A nanobody against a DUF2283 domain-containing protein

The starting design is a nanobody that sits across the strands and adjoining loops of its target, a DUF2283 domain-containing protein from the Microgenomates group.

Target sequence: MKTKIEYEKKDDVLMIWFSQKKIDFAEQEGDAIMHFSKKNEPVLLEILDASKFLKETSKTLPLQVKQQIFSS

Starting nanobody: QVQLVESGGGMVQPGGSLRLSCAASGFSIRRYYMSWVRRAPGKGPEWVSDIGRASSNVWYADSVKGRFTISRDNAKNTLYLQMNSLKPEDTALYYCARKLGEGPGGFDHWGQGTQVTVSS

Here is the predicted structure of the unmutated complex.
Amino acid sequence: MKTKIEYEKKDDVLMIWFSQKKIDFAEQEGDAIMHFSKKNEPVLLEILDASKFLKETSKTLPLQVKQQIFSS
Amino acid sequence: QVQLVESGGGMVQPGGSLRLSCAASGFSIRRYYMSWVRRAPGKGPEWVSDIGRASSNVWYADSVKGRFTISRDNAKNTLYLQMNSLKPEDTALYYCARKLGEGPGGFDHWGQGTQVTVSS
């Protein structure tokens, strides 16, 4: 399964899709929400207020992600 | 202190349209998945639609797909359901609900509901 990274600028939400499986439940830690399948497999990670988070960690991100977040 | 207040229900003829609103207070809807759930007379609750934290992530029950559109306005802290091509089987009390993520169950707050009646 290919990981897909999406950023929705309007809502400032970073999404990391780990699979296309059905989501069964989610767990939250601060601004990070991990969604899991029925078999406890990661499906989607959401990061809220992502521009602030990503600015603080931007050195570790792929260039394509940085360009999506910081392009106006 | 969390409150969800639905409005916009009413009586319409088959083929008609209604737009439901859900005003939220005590929390920011942008931080939650929001849902519409309906309860027809004599039946249990039926999930209608979800919208994710990214407003482009939307899900619909097969029975309403193509006819209903969920949306939200985070600045107004309000959730919407645009209902088109209404059928008598859409008659129900419609509730706005909050949950952590997509998936079955997990609702932690509900509104009082707004009645939609579709009859000739």

All structures and binding effects here are computed predictions, not experimental measurements. Numbering is sequential along each chain and follows no antibody scheme.

From the binder's first recognition loop, CDR1, Arg30 forms a salt bridge with target Asp49, and Arg31 with target Asp31 and Asp49. Binder Tyr33 and, in CDR2, Arg53 converge on target Glu46. Binder residues 54 to 56 lie by target Glu8 and Asp11, while CDR3 rests along the target between Ile23 and Gln28. Each trial alters the best design so far, called the template, and is compared with it.

The first trial makes the swap Tyr33Trp in CDR1, after which the binder is predicted to hold the target more tightly than the template does. Tryptophan keeps tyrosine's hydrogen bond and packing with target Glu46 and also reaches Ile23 and His35. Its broader ring probably adds enough packing to offset losses elsewhere: binder Arg31 parts from target Asp49, and binder Leu100 from target Ala26 and Glu27. This variant becomes the template.

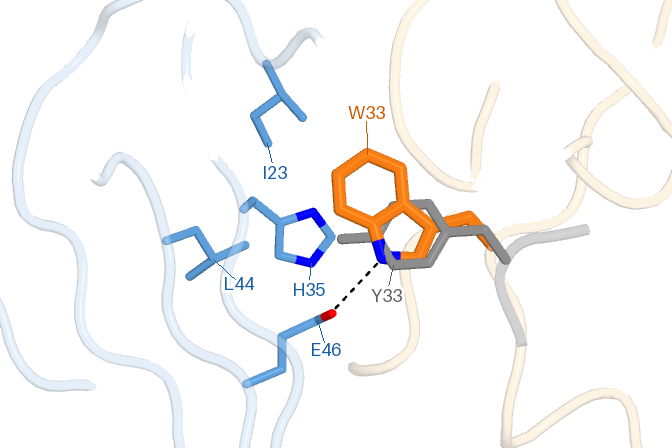
Tyr33Trp, with the old side chain in gray, the new in orange, and target Ile23, His35, Leu44 and Glu46 in blue. Each close-up shows one of several predicted models, with close polar atoms joined by dashes; the text follows the consensus of the predictions, so the two can differ.

Arg31Asn, also in CDR1, weakens predicted binding and is dropped. Arginine pairs with target Asp31 and lies against Leu48. A short, neutral amide would plausibly do neither well, although the variant cannot be placed reliably on the target.

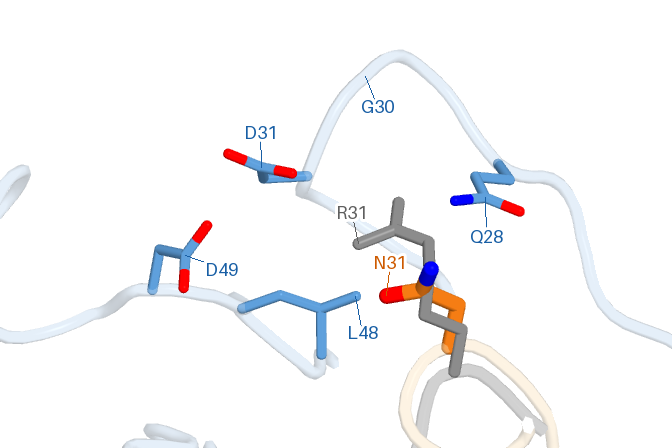
Arg31Asn beside target Asp31, Leu48 and Asp49.

For Gly103Arg in CDR3, the computed result is about equivalent to the template, which stays. Glycine only grazes target Ile23 and Asp24, and arginine finds no lasting partner, so the added charge apparently goes unused.

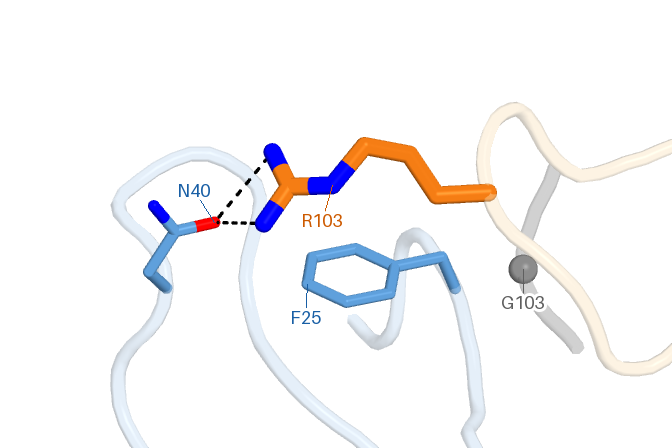
Gly103Arg near target Phe25 and Asn40, with the old binder laid onto the new pose.

After Ser56Gly and Trp59Gln in CDR2, the binder is expected to hold on more loosely, and neither swap is kept. Glycine removes the hydroxyl that can bond to target Glu8, and glutamine replaces a ring that brushes target Trp17. Either loss could matter, and the new arrangement is uncertain.

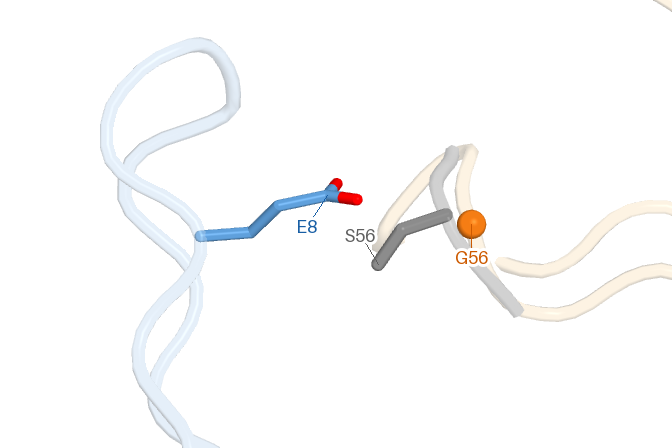
Ser56Gly beside target Glu8.

Ser55Asp in CDR2 with Gly103Ser in CDR3 greatly weakens predicted binding, so the template stands. Binder Ser55 bonds to target Asp11, whereas Gly103 hardly meets the target. Placing one carboxylate beside another may cause repulsion, but no dependable structure emerges, and this trial cannot separate the swaps.

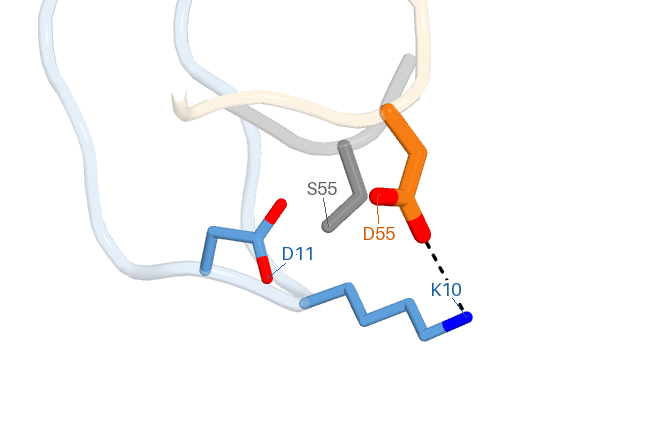
Ser55Asp beside target Lys10 and Asp11.

The CDR2 combination Arg53Val, Ala54Tyr and Ser55Lys is computed to be far worse than the template and is discarded. It removes arginine's salt bridge to target Glu46, puts a large ring where alanine fits against target Glu8, Val13 and Met15, and takes away the hydroxyl facing target Asp11. Lost pairing and crowding are both plausible, though the variant's placement is unresolved.

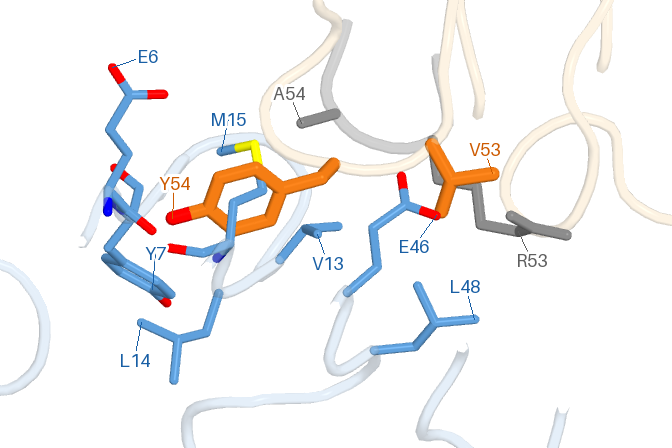
Arg53Val and Ala54Tyr near target Val13, Met15 and Glu46, with the variant laid onto the earlier design's pose.

After Ser28Ala, Asn57Lys and Gly101Phe, one in each CDR, the modelled binder holds on far more tightly, and all three enter the template. Position 28 has no stable contact before or after. Where Asn57 skims target Met15 and Trp17, lysine packs against Met15 and forms a salt bridge with Glu6. Where Gly101 has no settled partner, phenylalanine lies against target Ile23, Phe25, Ala26 and His35, and its backbone bonds to that of Ala26. Binder Arg53 also gains a hydrogen bond to target His35, while binder Trp33 loses its packing on target His35 and Glu46. The ring's cover of nonpolar surface and the new charge pair may both contribute, but their shares are unknown.

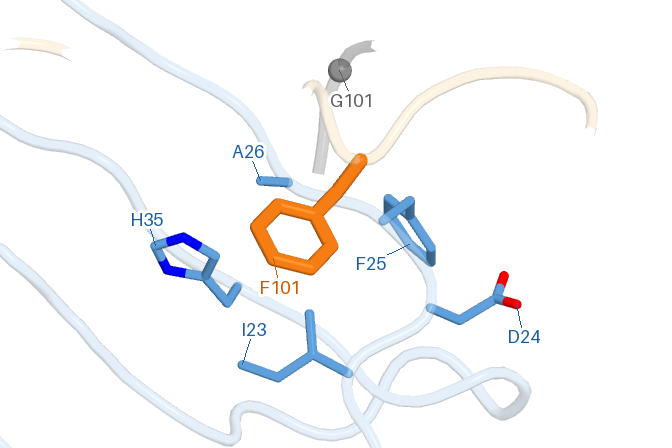
Gly101Phe among target Ile23, Phe25, Ala26 and His35.

Leu100Asn with Glu102Lys, both in CDR3, improves predicted binding, and the pair is carried forward. Leucine has no steady contact by now, and asparagine only brushes target Ala26. At 102, glutamate's faint touch on target Ala26 gives way to a hydrogen bond to its backbone and a salt bridge with target Glu27. Reversing the charge beside an acid is the likelier explanation, though it is not tested alone.

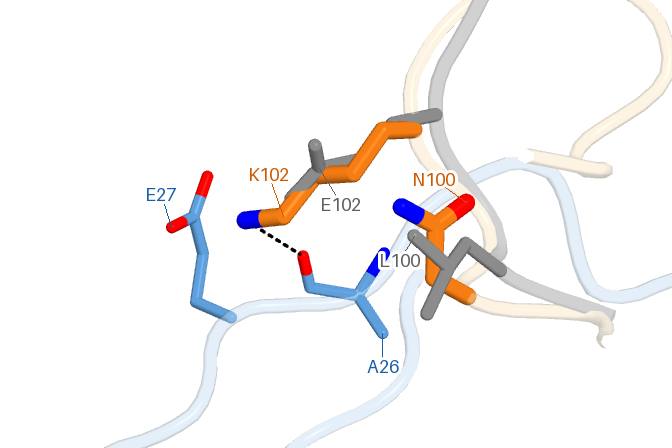
Glu102Lys and Leu100Asn beside target Ala26 and Glu27.

For Arg30Lys in CDR1 with Arg53Lys and Trp59Tyr in CDR2, the prediction is far worse than for the template, which is retained. Binder Arg30 pairs with target Asp49, binder Arg53 bonds to target Glu46 and His35, and binder Trp59 just reaches target Trp17. Lysine preserves charge but lacks arginine's flat, hydrogen-bonding guanidinium group. That may matter here, but there is no trustworthy model of the new contacts.

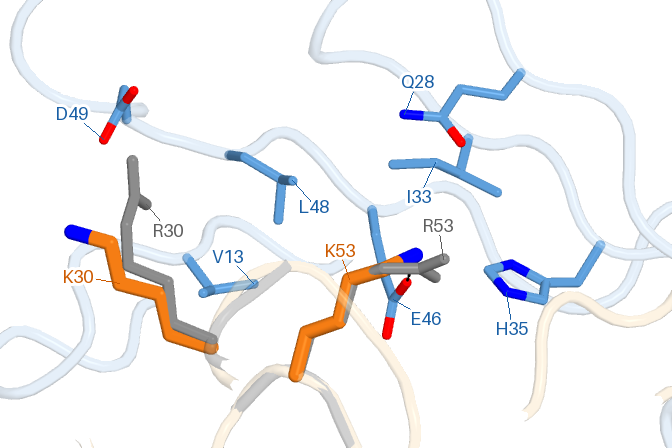
Arg53Lys and Arg30Lys with target Ile33, His35, Glu46, Leu48 and Asp49.

After Arg53Gln alone, the binder is predicted to hold on far more loosely. Glutamine still packs against target Glu46 and Leu48 but loses the Glu46 salt bridge, the His35 hydrogen bond and the contact with Ile33. This isolated swap suggests that the site needs arginine's combination of charge and reach, and arginine stays.

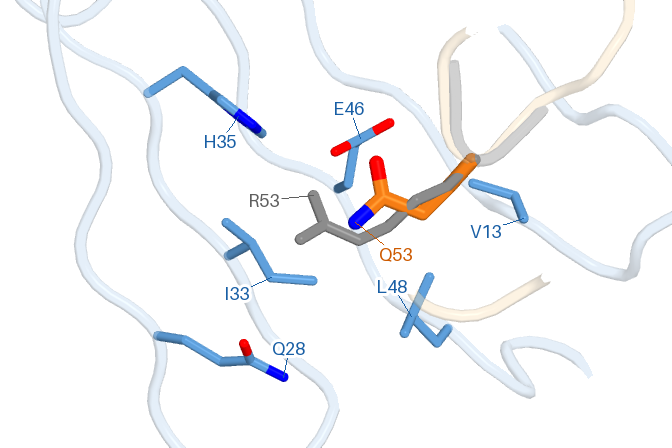
Arg53Gln among target Ile33, His35, Glu46 and Leu48.

Trp33Arg, Ser56Val and Phe101Leu, spanning the three loops, sharply weaken computed binding and are rejected. They remove the aromatic rings that rest on target Ile23, along with the hydroxyl bonded to target Glu8. The variant has no well-defined position on the target, so the cause remains open.

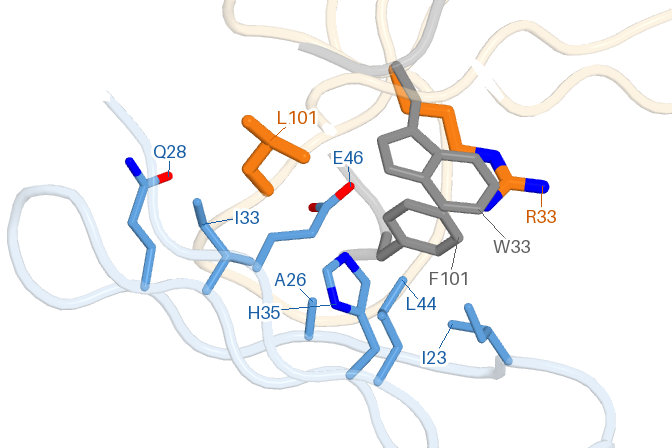
Phe101Leu and Trp33Arg near target Ile23, Ala26, His35 and Glu46, with the variant laid onto the earlier design's pose.

Against the template, Arg53Phe and Ser56Asn in CDR2 with Asn100Gln in CDR3 are predicted to be far worse, and none is kept. Phenylalanine packs against target Val13, Ile33, Glu46 and Leu48 but cannot reproduce arginine's polar bonds. Binder Asn56 merely grazes target Glu8, to which serine was bonded, and Gln100 loses a faint contact with target Ala26. Packing shifts elsewhere too, and binder Ser55 loses its backbone bond to target Glu8. Nonpolar contact seems a poor substitute for this polar network.

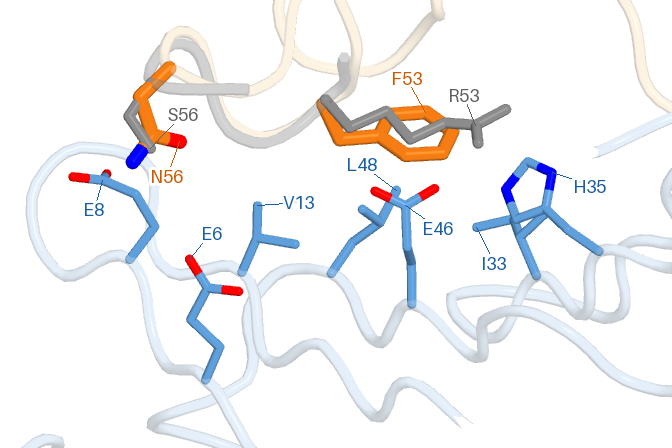
Arg53Phe and Ser56Asn with target Glu8, Val13, Ile33, Glu46 and Leu48.

After Phe101Trp in CDR3, the binder is expected to hold on about as tightly as the template, which keeps phenylalanine. Tryptophan covers the same target residues, Ile23, Phe25, Ala26 and His35, without the backbone bond to Ala26. The patch appears to accept a larger ring but not reward it.

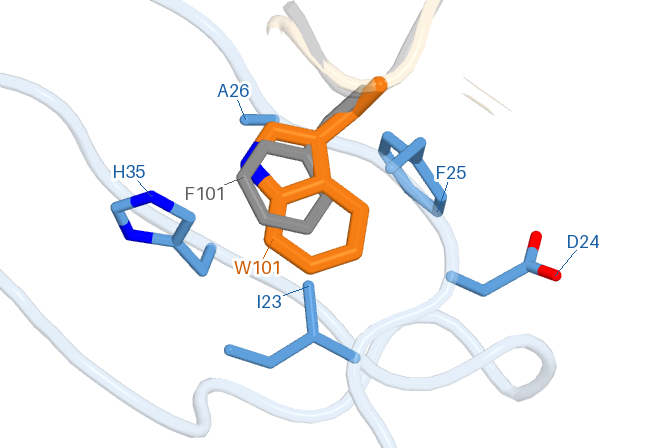
Phe101Trp among target Ile23, Phe25, Ala26 and His35.

Ser55Asp, now on its own, weakens predicted binding and is set aside. Aspartate gains a salt bridge with target Lys10 and keeps a backbone bond to Asp11, but it loses serine's other hydrogen bonds and brings its negative charge close to Asp11. Binder Ala54 slips from target Val13, binder Ser56 loses its backbone bond to target Glu8, and framework Asn74 releases target Asp11. Repulsion and local disruption probably outweigh the new pair.

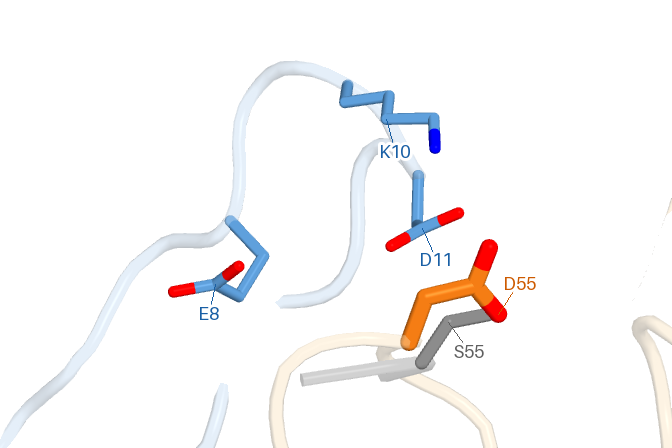
Ser55Asp beside target Glu8, Lys10 and Asp11.

For Arg53Ser and Lys57Thr in CDR2 with Phe101Tyr in CDR3, the computed result is far worse, leaving the template unchanged. Serine hydrogen-bonds to target Glu46 without balancing its charge. Threonine rests on target Trp17, giving up lysine's bridge to Glu6. Tyrosine keeps target Ala26 but exchanges Ile23, Phe25 and His35 for Gln28 and Ile33. Extra packing by binder Trp33 on target His35 and Leu44 apparently cannot compensate.

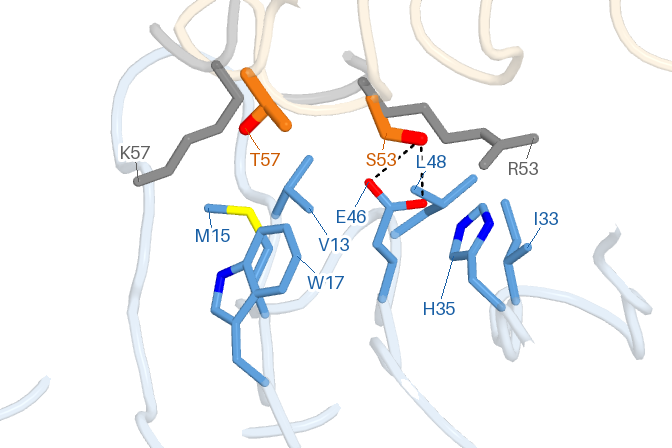
Arg53Ser and Lys57Thr with target Val13, Met15, Trp17 and Glu46.

After Arg53Lys and Phe101Tyr, the modelled binder holds on far more loosely, and both swaps are dropped. Lysine retains arginine's packing and the bridge to target Glu46 but lacks the bond to His35. Tyrosine keeps its contacts with target Ala26 while leaving Ile23, Phe25 and His35. Even conservative swaps can thus shed contacts, and either or both may explain the decline.

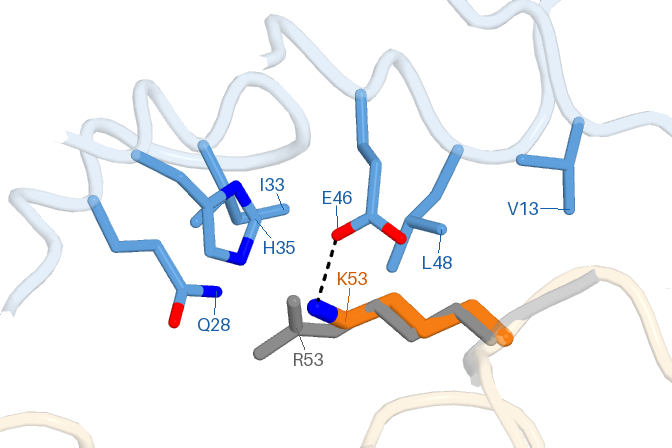
Arg53Lys among target Ile33, His35, Glu46 and Leu48.

Arg30Gln and Arg31Lys in CDR1 with Phe101Leu in CDR3 greatly weaken predicted binding and are not adopted. Glutamine lets go of target Asp49, and lysine takes up that partner at the expense of target Asp31 and Leu48. Leucine holds target Phe25 and Ala26 but misses Ile23 and His35. Both loops seem to lose coverage, despite a new salt bridge from binder Arg72 to target Asp11.

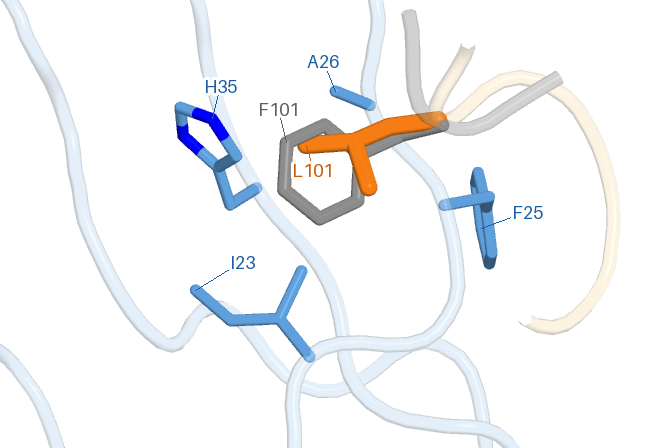
Phe101Leu among target Ile23, Phe25, Ala26 and His35.

Compared with the template, Ala54Pro in CDR2 with Phe101Gly in CDR3 is predicted to be far worse and is discarded. Proline may strain the loop where alanine meets target Glu8, Val13 and Met15, while glycine removes the ring at 101 altogether. No convincing complex is obtained to distinguish these explanations.

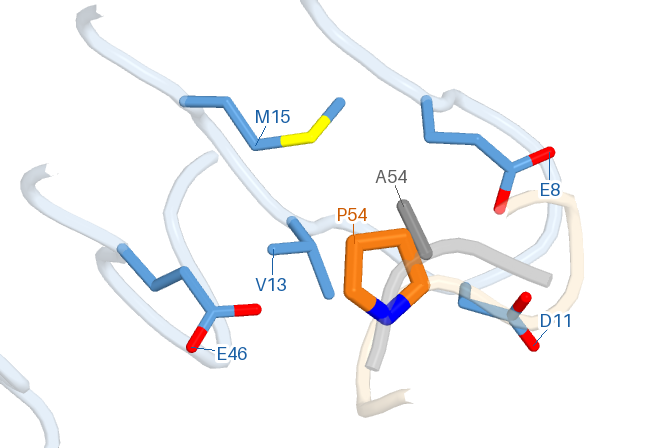
Ala54Pro near target Glu8, Asp11, Val13 and Met15.

The best design overall carries Ser28Ala, Tyr33Trp, Asn57Lys, Leu100Asn, Gly101Phe and Glu102Lys. It is predicted to bind far better than the starting nanobody, and its interface is modelled with confidence.

Final nanobody: QVQLVESGGGMVQPGGSLRLSCAASGFAIRRYWMSWVRRAPGKGPEWVSDIGRASSKVWYADSVKGRFTISRDNAKNTLYLQMNSLKPEDTALYYCARKNFKGPGGFDHWGQGTQVTVSS

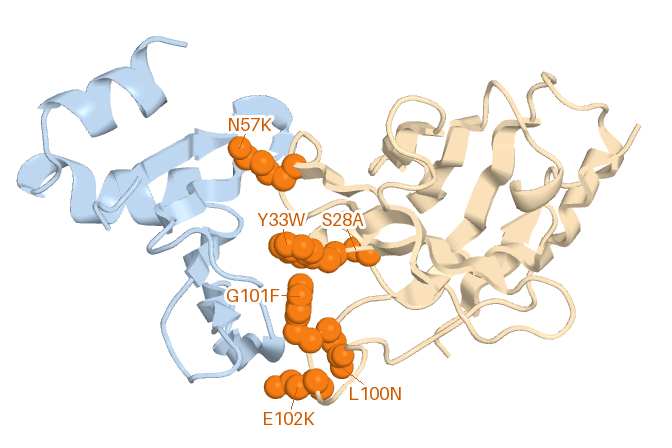
The whole final complex, with the target in pale blue, the binder in pale orange and side chains that differ from the start as orange spheres.

Against this target, the predictions favor positive side chains that reach particular acids. The clearest cases are binder Arg53, which joins target Glu46 and His35 while lying on Ile33 and Leu48, and binder Arg31 at target Asp31. Binder Arg30, Lys57 and Lys102 pair with target Asp49, Glu6 and Glu27 respectively, though none is tested alone. The predictions also favor aromatic rings around target Ile23, with tryptophan at binder position 33 and phenylalanine or tryptophan at 101. Near target Glu8 and Asp11, they favor keeping the binder's small Ala54 and hydrogen-bonding Ser55 and Ser56. They argue against an acid at binder position 55, against replacing Arg53 and, on the evidence of combined swaps only, against leucine, tyrosine or glycine at 101.